# Reading an antibody interface: substitutions against a DUF3310 protein

The starting design is an antibody Fv, a pair of heavy and light variable domains, set against a DUF3310 domain-containing protein from Pediococcus damnosus. All structures and binding effects described here are computed, and none has been measured.

Target, possibly one domain of the protein: MTKPINYEIQQSYYQNNQIDLIEMWSQLFTHEEFYAIMKSHVIKYLVRFENKNGTEDLKKADYYIQRLNDKYEEWSDIDD

Starting design: VH: QVQLQESGPGLVAPSQSLSITCTVSGFSLTSYSVNWVRQPPGKGLEWLGMIGIFGITDYNSALKSRLSISKDNSKSQVFLKMNSLHTDDTARYYCARIRYVRGLYWGQGTTLTVSS VL: DIVLTQSPASLSASVGETVTITCRASGNINRMLAWYQQKQGKSPQLLVYYGSNLKDGVPSRFSGSGSGTQYSLKINSLQPEDFGSYYCQHLGISSLTFGGGTKLEIK

The predicted pose of the binder on its target:
Amino acid sequence: MTKPINYEIQQSYYQNNQIDLIEMWSQLFTHEEFYAIMKSHVIKYLVRFENKNGTEDLKKADYYIQRLNDKYEEWSDIDD
Amino acid sequence: QVQLQESGPGLVAPSQSLSITCTVSGFSLTSYSVNWVRQPPGKGLEWLGMIGIFGITDYNSALKSRLSISKDNSKSQVFLKMNSLHTDDTARYYCARIRYVRGLYWGQGTTLTVSS
Amino acid sequence: DIVLTQSPASLSASVGETVTITCRASGNINRMLAWYQQKQGKSPQLLVYYGSNLKDGVPSRFSGSGSGTQYSLKINSLQPEDFGSYYCQHLGISSLTFGGGTKLEIK
């Protein structure tokens, strides 16, 4: 049985007092690396949804796109 | 400029249906989700639901049986429908882009009064 | 859906005082929580996101903290412009529920 990703997020972040995994990635990685990570998650869920979790995978892809857009807008002001 | 603007009927009788339109500009509904939130007079904010970029909806579970959210990407419009209205549904209704730190935008809201 | 319980529902404090508003979640939300200020007749304004990150332009006298199910917004050295209502919000994947709100009145 595969552990849910939310379970690992909940269990692993008590140590460094971070709010969630995506925010941690945004702080640990370069902007370019972060974009690649977020794109890989979006692609995973879009490839998977017809064969595994249906609309739940589409909701996850949507969520990652929303979080990516938020950081892209924030960092576009800085990177310019 | 990013803008959201609600339009609705203002006054509706109990047991009838509400339809409110949110017209957005400055962004695409294929790139951002839109949320509906209401606030009864003198009371707190209540999240009603959202529609994502793929058209998938999520609803406040307490209201789910009465709510329907849809959109038309080409017209930049999001629609809220609520059936079986009660006087307790009297509130200001907002559409919003929520969760985006730099992209947090609320409409002005439109007031709905449910009264005989 | 996660239920957020804010306390107190209202409070009065003097300019210069420090106040703390709390938000308790019905389950672990892993700091996926925002704080908003709403002044009468206005739409809500974001203060804090992801539990403790202060939005740019928000005065440093505001701070958010917490983890798991327990979260707080602290306002140091209250100013007259801090009067209004405060809301916590869960930033869930499938729901974005609000707490019941806290009305802050300046004495």
């Amino acid at each position: 049985m595969t552990k849910p990703i939310n379970y690992e997020i909940q269990q692993s972040y008590y140590q460094n007092n971070q709010i969630d995994l995506i925010e941690m990635w945004s702080q640990l990685f370069t902007h370019e690396e972060f974009y690649a990570i977020m794109k890989s998650h979006v692609i995973k869920y879009l490839v998977r949804f017809e064969n595994k979790n249906g609309t739940e995978d589409l909701k996850k892809a949507d969520y990652y796109i929303q979080r990516l857009n938020d950081k892209y807008e924030e960092w576009s002001d800085i990177d310019d | 400029q990013v803008q959201l603007q609600e339009s609705g009927p203002g006054l509706v009788a109990p047991s009838q249906s509400l339809s409110i339109t949110c017209t957005v500009s400055g962004f695409s509904l294929t790139s951002y989700s839109v949320n509906w939130v209401r606030q009864p007079p003198g009371k707190g904010l209540e999240w009603l639901g959202m529609i994502g970029i793929f058209g998938i909806t999520d609803y406040n579970s307490a209201l789910k049986s009465r709510l329907s959210i849809s959109k038309d990407n080409s017209k930049s419009q999001v629609f809220l429908k609520m059936n079986s209205l009660h006087t307790d549904d009297t509130a200001r209704y907002y559409c919003a882009r929520i969760r985006y730190v730099r992209g947090l935008y609320w409409g002005q809201g439109t007031t709905l009064t449910v009264s005989s | 859906d996660i239920v957020l319980t804010q306390s107190p529902a209202s409070l009065s404090a003097s300019v210069g005082e420090t106040v703390t508003i709390t938000c308790r979640a019905s389950g672990n939300i892993n700091r996926m929580l925002a704080w908003y200020q709403q002044k009468q007749g206005k739409s809500p304004q974001l203060l804090v996101y992801y539990g403790s990150n202060l939005k740019d332009g928000v005065p440093s006298r505001f701070s958010g903290s917490g983890s798991g199910t327990q979260y707080s917004l602290k306002i140091n050295s209250l100013q007259p412009e801090d009067f209004g209502s405060y809301y916590c919000q869960h930033l869930g994947i499938s729901s974005l529920t609000f707490g019941g709100g806290t009305k802050l009145e300046i004495k």

Numbering is sequential along each chain. Antibody residues are marked heavy or light, and all others belong to the target.

The heavy chain lies along a target helix. Heavy Ile53, Phe54 and Ile56 cover a patch that includes Leu58, Ala61 and Ile65, while heavy Ser33 and Tyr100 hydrogen-bond to Gln66. Farther along, heavy Tyr32, Val101 and Arg102 meet an acidic stretch running from Asp70 to Asp77. The light chain reaches the loop from Asn17 to Asp20.

Each mutant is built on the running best and compared with it.

## 1. Heavy F54V + heavy R102K

This pair is predicted to weaken binding and is dropped. Heavy Phe54 had rested against Leu46, Leu58, Ala61 and Asp62, and heavy Arg102 had formed a salt bridge with Asp77. Valine may be too small for the patch, but the mutant cannot be placed reliably, so its contacts are unknown.

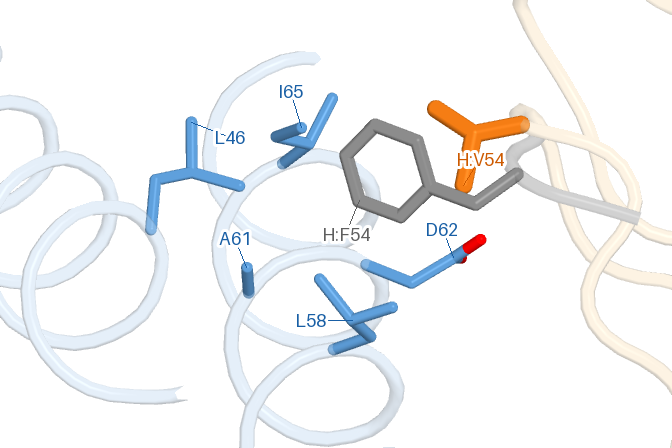
Heavy F54V near target Leu46, Leu58, Ala61 and Asp62, with the old side chain gray, the new one orange and target residues blue. Dashes in these pictures mark polar contacts in a single prediction; the discussion ignores those that don't recur across predictions.

## 2. Heavy G52R + heavy F54R

Weaker binding is predicted, again with an uncertain pose. Heavy Gly52 only grazed Asp62 and may leave little room for a long side chain. Arginine at heavy position 54 would also bring charge to a largely nonpolar patch. The start remains the running best.

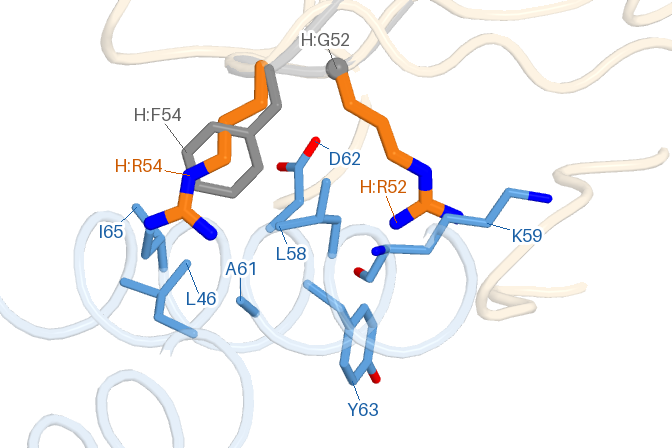
Heavy G52R + heavy F54R, laid onto the earlier design's pose, near target Leu58, Lys59, Ala61 and Asp62.

## 3. Heavy F54R + light R31M

These substitutions are predicted to weaken binding and are set aside, with no dependable pose to inspect. Methionine cannot reproduce the hydrogen bonds from light Arg31 to Asn17. Still, loss of heavy Phe54 is common to all the mutants so far, which suggests that its ring helps seat the antibody.

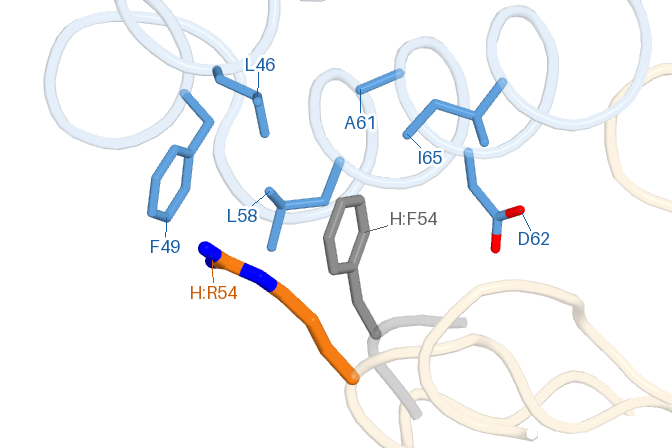
Heavy F54R, laid onto the earlier design's pose, near target Leu46, Leu58, Ala61 and Ile65.

## 4. Heavy I53L + heavy V101T

The pair is predicted to strengthen binding greatly and becomes the running best. Heavy Leu53 keeps the backbone hydrogen bond to Asp62 and extends its packing from Ile65 to Asp62 and Gln66. Heavy Thr101 gives up valine's contacts with Asp70, and heavy Arg102 switches its salt bridge from Asp77 to Glu74. Leucine's branching plausibly fits the helix better, though either substitution could contribute.

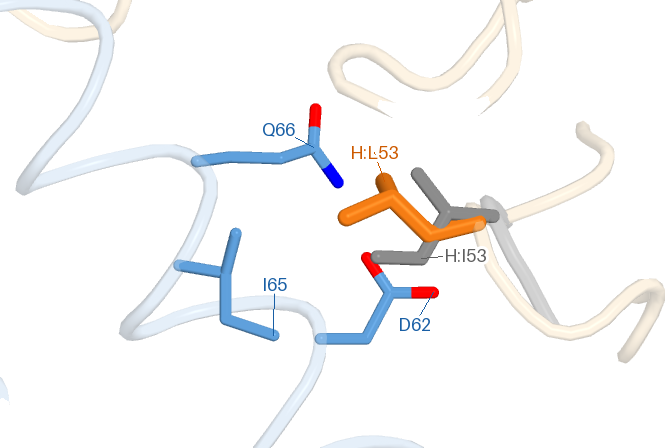
Heavy I53L beside target Asp62, Ile65 and Gln66.

## 5. Heavy S33D + heavy R99M

This mutant is predicted to weaken binding and is not kept. Heavy Met99 settles against Asp70, which arginine only brushed. Heavy Asp33, however, loses serine's side-chain hydrogen bond to Gln66 and brings negative charge close to Asp62. That repulsion is a likely cost.

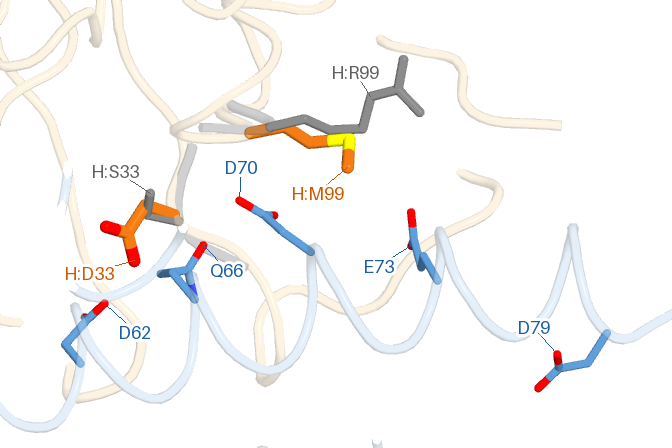
Heavy S33D + heavy R99M near target Asp62, Gln66, Asp70 and Glu73.

## 6. Heavy S33T + heavy R102Y

Predicted binding is essentially unchanged, so the running best stands. Heavy Thr33 retains a hydroxyl, preserves the hydrogen bonds to Gln66 and adds packing there. Heavy Tyr102 loses the Glu74 salt bridge and finds no lasting partner. Either that bridge matters little or other gains offset it.

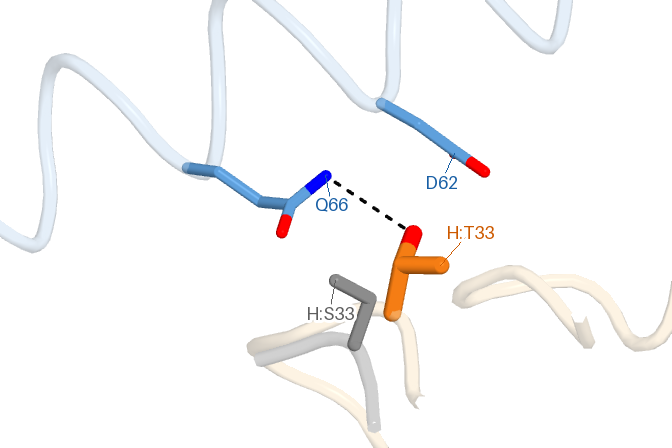
Heavy S33T beside target Asp62 and Gln66.

## 7. Heavy R97F + heavy R102V

Here the substitutions are predicted to weaken binding sharply and are discarded. The salt bridges from heavy Arg97 to Glu73 and heavy Arg102 to Glu74 vanish, and neither replacement holds a steady contact. Since the previous mutant tolerated losing heavy Arg102, suspicion falls on heavy R97F, or on removing so much positive charge at once.

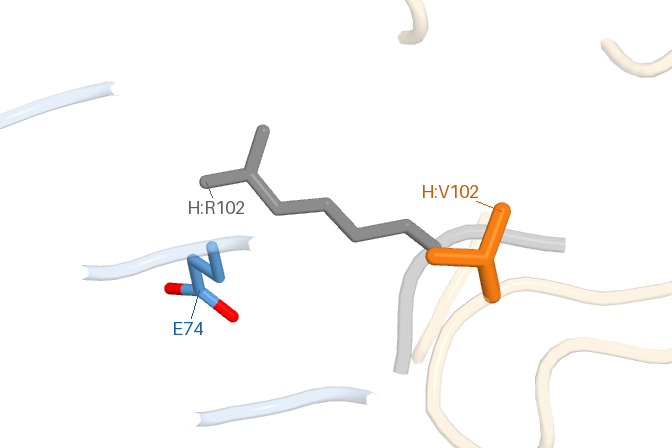
Heavy R102V near target Glu74.

## 8. Heavy Y32R + heavy R99N

Together these are predicted to strengthen binding, giving a new running best. Heavy Tyr32 had hydrogen-bonded to Glu73. Arginine forms salt bridges with both Asp70 and Glu73 while keeping the hydrogen bond to the Asn69 backbone. Heavy Asn99 sits against Asp70, where arginine made little contact. Positive charge seems better placed at heavy position 32, although the substitutions are not tested separately.

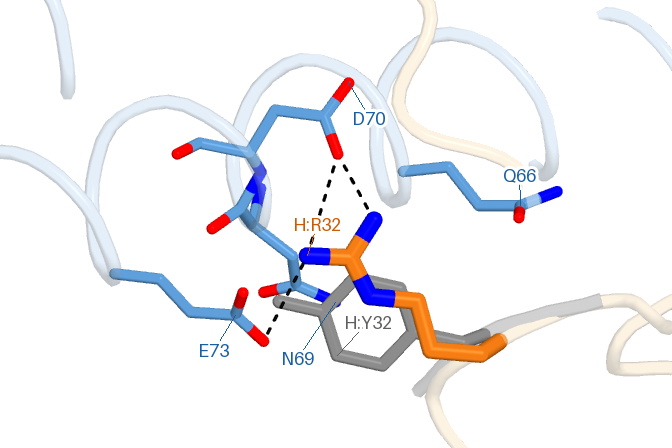
Heavy Y32R near target Asn69, Asp70 and Glu73.

## 9. Heavy I56L + heavy Y100E

A large weakening of binding is predicted, and neither substitution is kept. Heavy Leu56 loses touch with Thr55. Heavy Tyr100 had lain across Tyr63, Gln66 and Arg67 with a backbone hydrogen bond to Asp70, whereas glutamate retains only the Arg67 contact. Both the lost ring and the added acid near Asp70 could be costly.

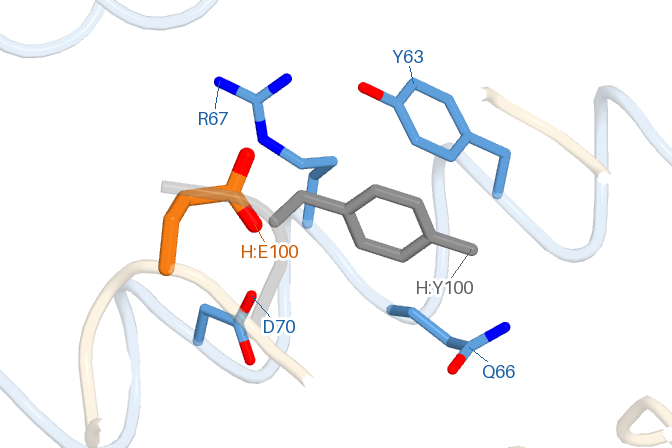
Heavy Y100E near target Tyr63, Gln66, Arg67 and Asp70.

## 10. Heavy I56Y + light N28I

The prediction shows no real change in binding, and the running best stays. Heavy Tyr56 trades the Thr55 contact for packing and a hydrogen bond with Asp62, perhaps an even exchange. Light position 28 remains on the fringe near Asn17.

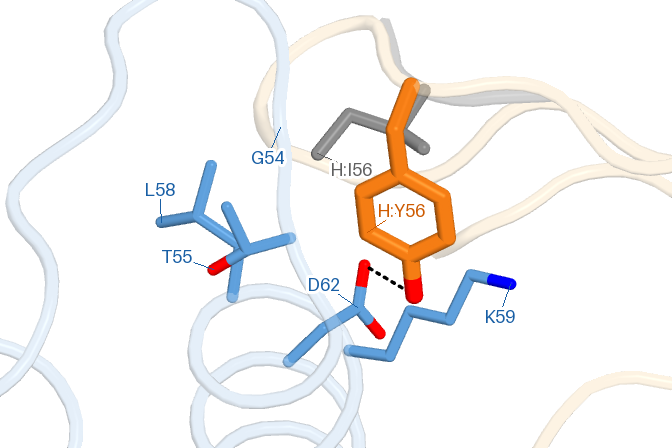
Heavy I56Y near target Thr55, Leu58, Lys59 and Asp62.

## 11. Heavy R97H + heavy N99G

This combination is predicted to weaken binding and is dropped. Heavy His97 loses the Glu73 salt bridge, and heavy Gly99 has no side chain to rest against Asp70. The pose shifts, with heavy Arg32 moving from Asn69 and Asp70 toward Asp79 and Asp80. The original residues may help hold the antibody in register.

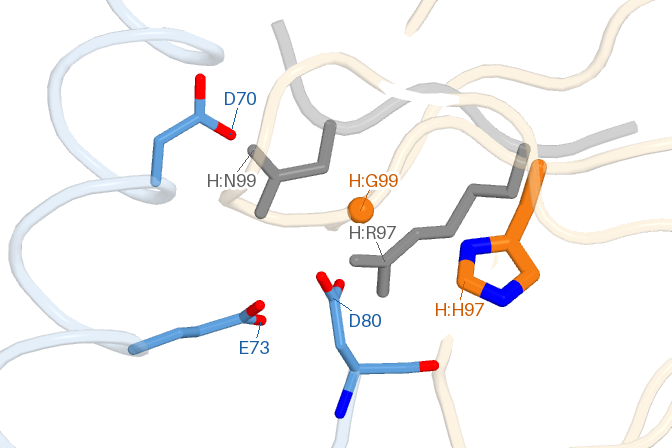
Heavy R97H + heavy N99G near target Asp70, Glu73 and Asp80.

## 12. Heavy I98T + light R31M

These substitutions are predicted to strengthen binding and are carried forward as the running best. By now light Arg31 only skims Gln18 and Ile19, and methionine lies against Ile19, a natural nonpolar partner. New hydrogen bonds join light Asn30 to the Gln18 backbone and light Tyr50 to Asp20. Heavy position 98 makes little contact either way, and heavy Arg97 loses its Glu73 bridge.

The contacts point toward the light chain, without excluding an indirect effect of heavy Thr98. Light R31M also appeared in mutant 3, showing how a companion substitution or a different background can change the verdict.

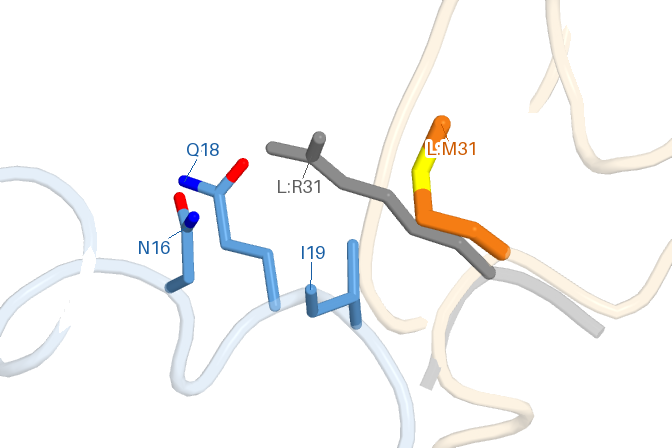
Light R31M near target Asn16, Gln18 and Ile19.

## 13. Heavy I56R + heavy D58F

The mutant is predicted to weaken binding severely and is rejected. Heavy Ile56 had covered Thr55, Leu58 and Lys59, while heavy Asp58 formed a salt bridge with Lys59. Removing the acid and adding a positive charge nearby probably repels that lysine, but the pose is too uncertain to confirm this.

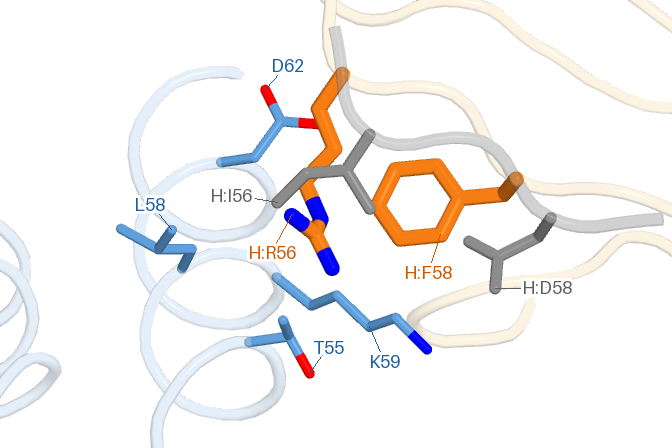
Heavy I56R + heavy D58F near target Thr55, Leu58, Lys59 and Asp62.

## 14. Heavy Y100V + light Y50H

Binding is predicted to weaken, leaving the running best in place. Heavy Val100 no longer reaches Gln66. Light His50 still hydrogen-bonds to Asp20 but loses tyrosine's contacts with Ile19 and the Asp20 backbone. Both smaller side chains cover less of the target, a likely source of the loss.

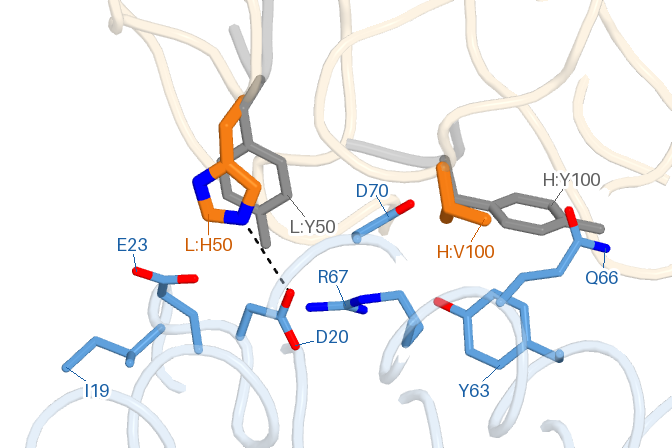
Heavy Y100V + light Y50H near target Ile19, Asp20, Tyr63, Gln66 and Arg67.

## 15. Heavy L53A + light I93S

The pair is predicted to weaken binding greatly and is discarded. Heavy Ala53 keeps the backbone hydrogen bond but loses all packing against Asp62, Ile65 and Gln66. Light Ser93 retains Tyr63 and loses Lys59. Nonpolar bulk appears to matter at one or both positions.

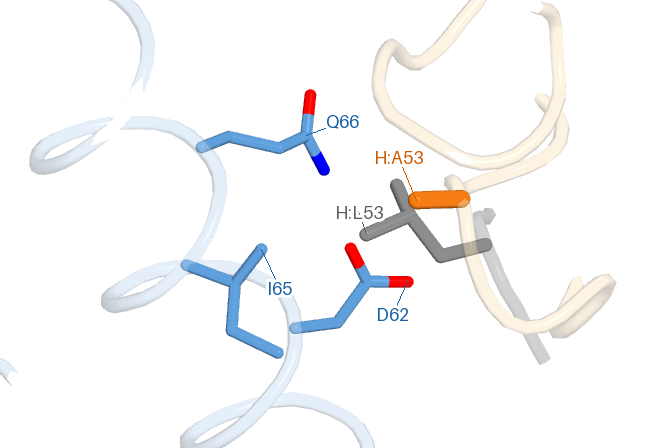
Heavy L53A beside target Asp62, Ile65 and Gln66.

## 16. Heavy R32Y + heavy T98I

Restoring these starting residues is predicted to weaken binding, so heavy Arg32 and Thr98 stay. Tyrosine offers Glu73 a hydrogen bond in place of the salt bridges to Asp70 and Glu73, while heavy Ile98 hardly meets the target. Light Met31 also loses Ile19. The result supports the earlier substitutions jointly without separating them.

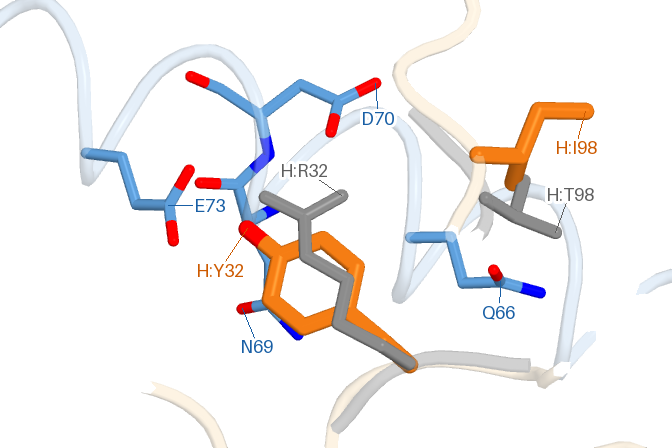
Heavy R32Y + heavy T98I near target Gln66, Asn69, Asp70 and Glu73.

## 17. Heavy I56F + heavy R97Y

Weaker binding is predicted, and the mutant is set aside. Heavy Phe56 touches the same residues as isoleucine, and heavy Tyr97 has no steady partner. Although heavy Arg97 had only marginal contacts, replacing it coincides with heavy Arg32 losing its packing against Asn69 and Asp70, hinting at a supporting role.

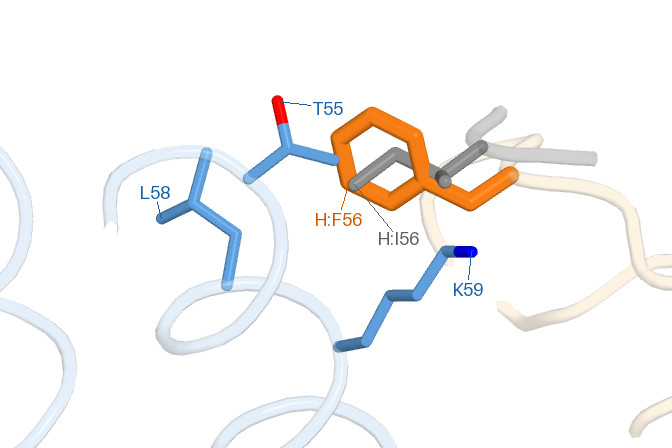
Heavy I56F near target Thr55, Leu58 and Lys59.

## 18. Heavy I56L + heavy Y100L

These substitutions are predicted to weaken binding substantially and are not kept. Both leucines preserve their predecessors' partners, so local contacts do not explain the drop. Farther away, light Asn30 and Tyr50 lose part of their hold on the target loop.

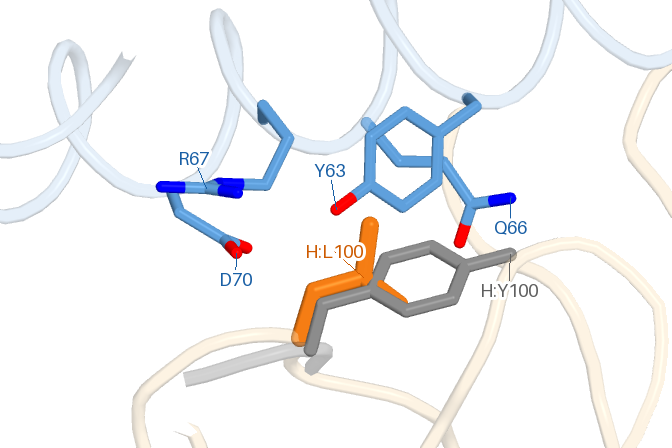
Heavy Y100L near target Tyr63, Gln66, Arg67 and Asp70.

## The final design

The overall best is mutant 12, carrying heavy Y32R + I53L + I98T + R99N + V101T and light R31M. It is predicted to bind far more strongly than the start, with a confidently modelled interface.

Final design: VH: QVQLQESGPGLVAPSQSLSITCTVSGFSLTSRSVNWVRQPPGKGLEWLGMIGLFGITDYNSALKSRLSISKDNSKSQVFLKMNSLHTDDTARYYCARTNYTRGLYWGQGTTLTVSS VL: DIVLTQSPASLSASVGETVTITCRASGNINMMLAWYQQKQGKSPQLLVYYGSNLKDGVPSRFSGSGSGTQYSLKINSLQPEDFGSYYCQHLGISSLTFGGGTKLEIK

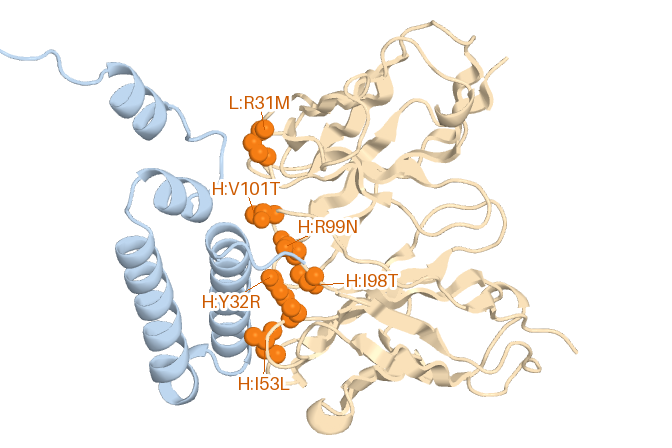
The final complex, with the target pale blue, the antibody pale orange and side chains that differ from the start as orange spheres.

## What this target wants

Because substitutions came in pairs, single-position preferences are inferences. Along the helix from Thr55 to Arg67, the predictions favor substantial nonpolar or aromatic side chains: heavy Leu53, Phe54, Ile56 and Tyr100, plus light Ile93. Tyrosine also appears tolerable at heavy position 56.

They favor charges matched to their neighbors, with heavy Arg32 facing Asp70 and Glu73, and heavy Asp58 facing Lys59. Heavy Arg97 seems worth retaining, while heavy Arg102 looks more negotiable. Heavy position 33 suits a small hydroxyl-bearing residue for Gln66, and heavy Asn99 fits beside Asp70. At the target loop, light Met31 supplies nonpolar contact with Ile19, while light Asn30 and Tyr50 supply hydrogen bonds.

The predictions discourage acids at heavy positions 33 and 100, arginine at heavy positions 54 and 56, and shrinking the side chains that cover the helix.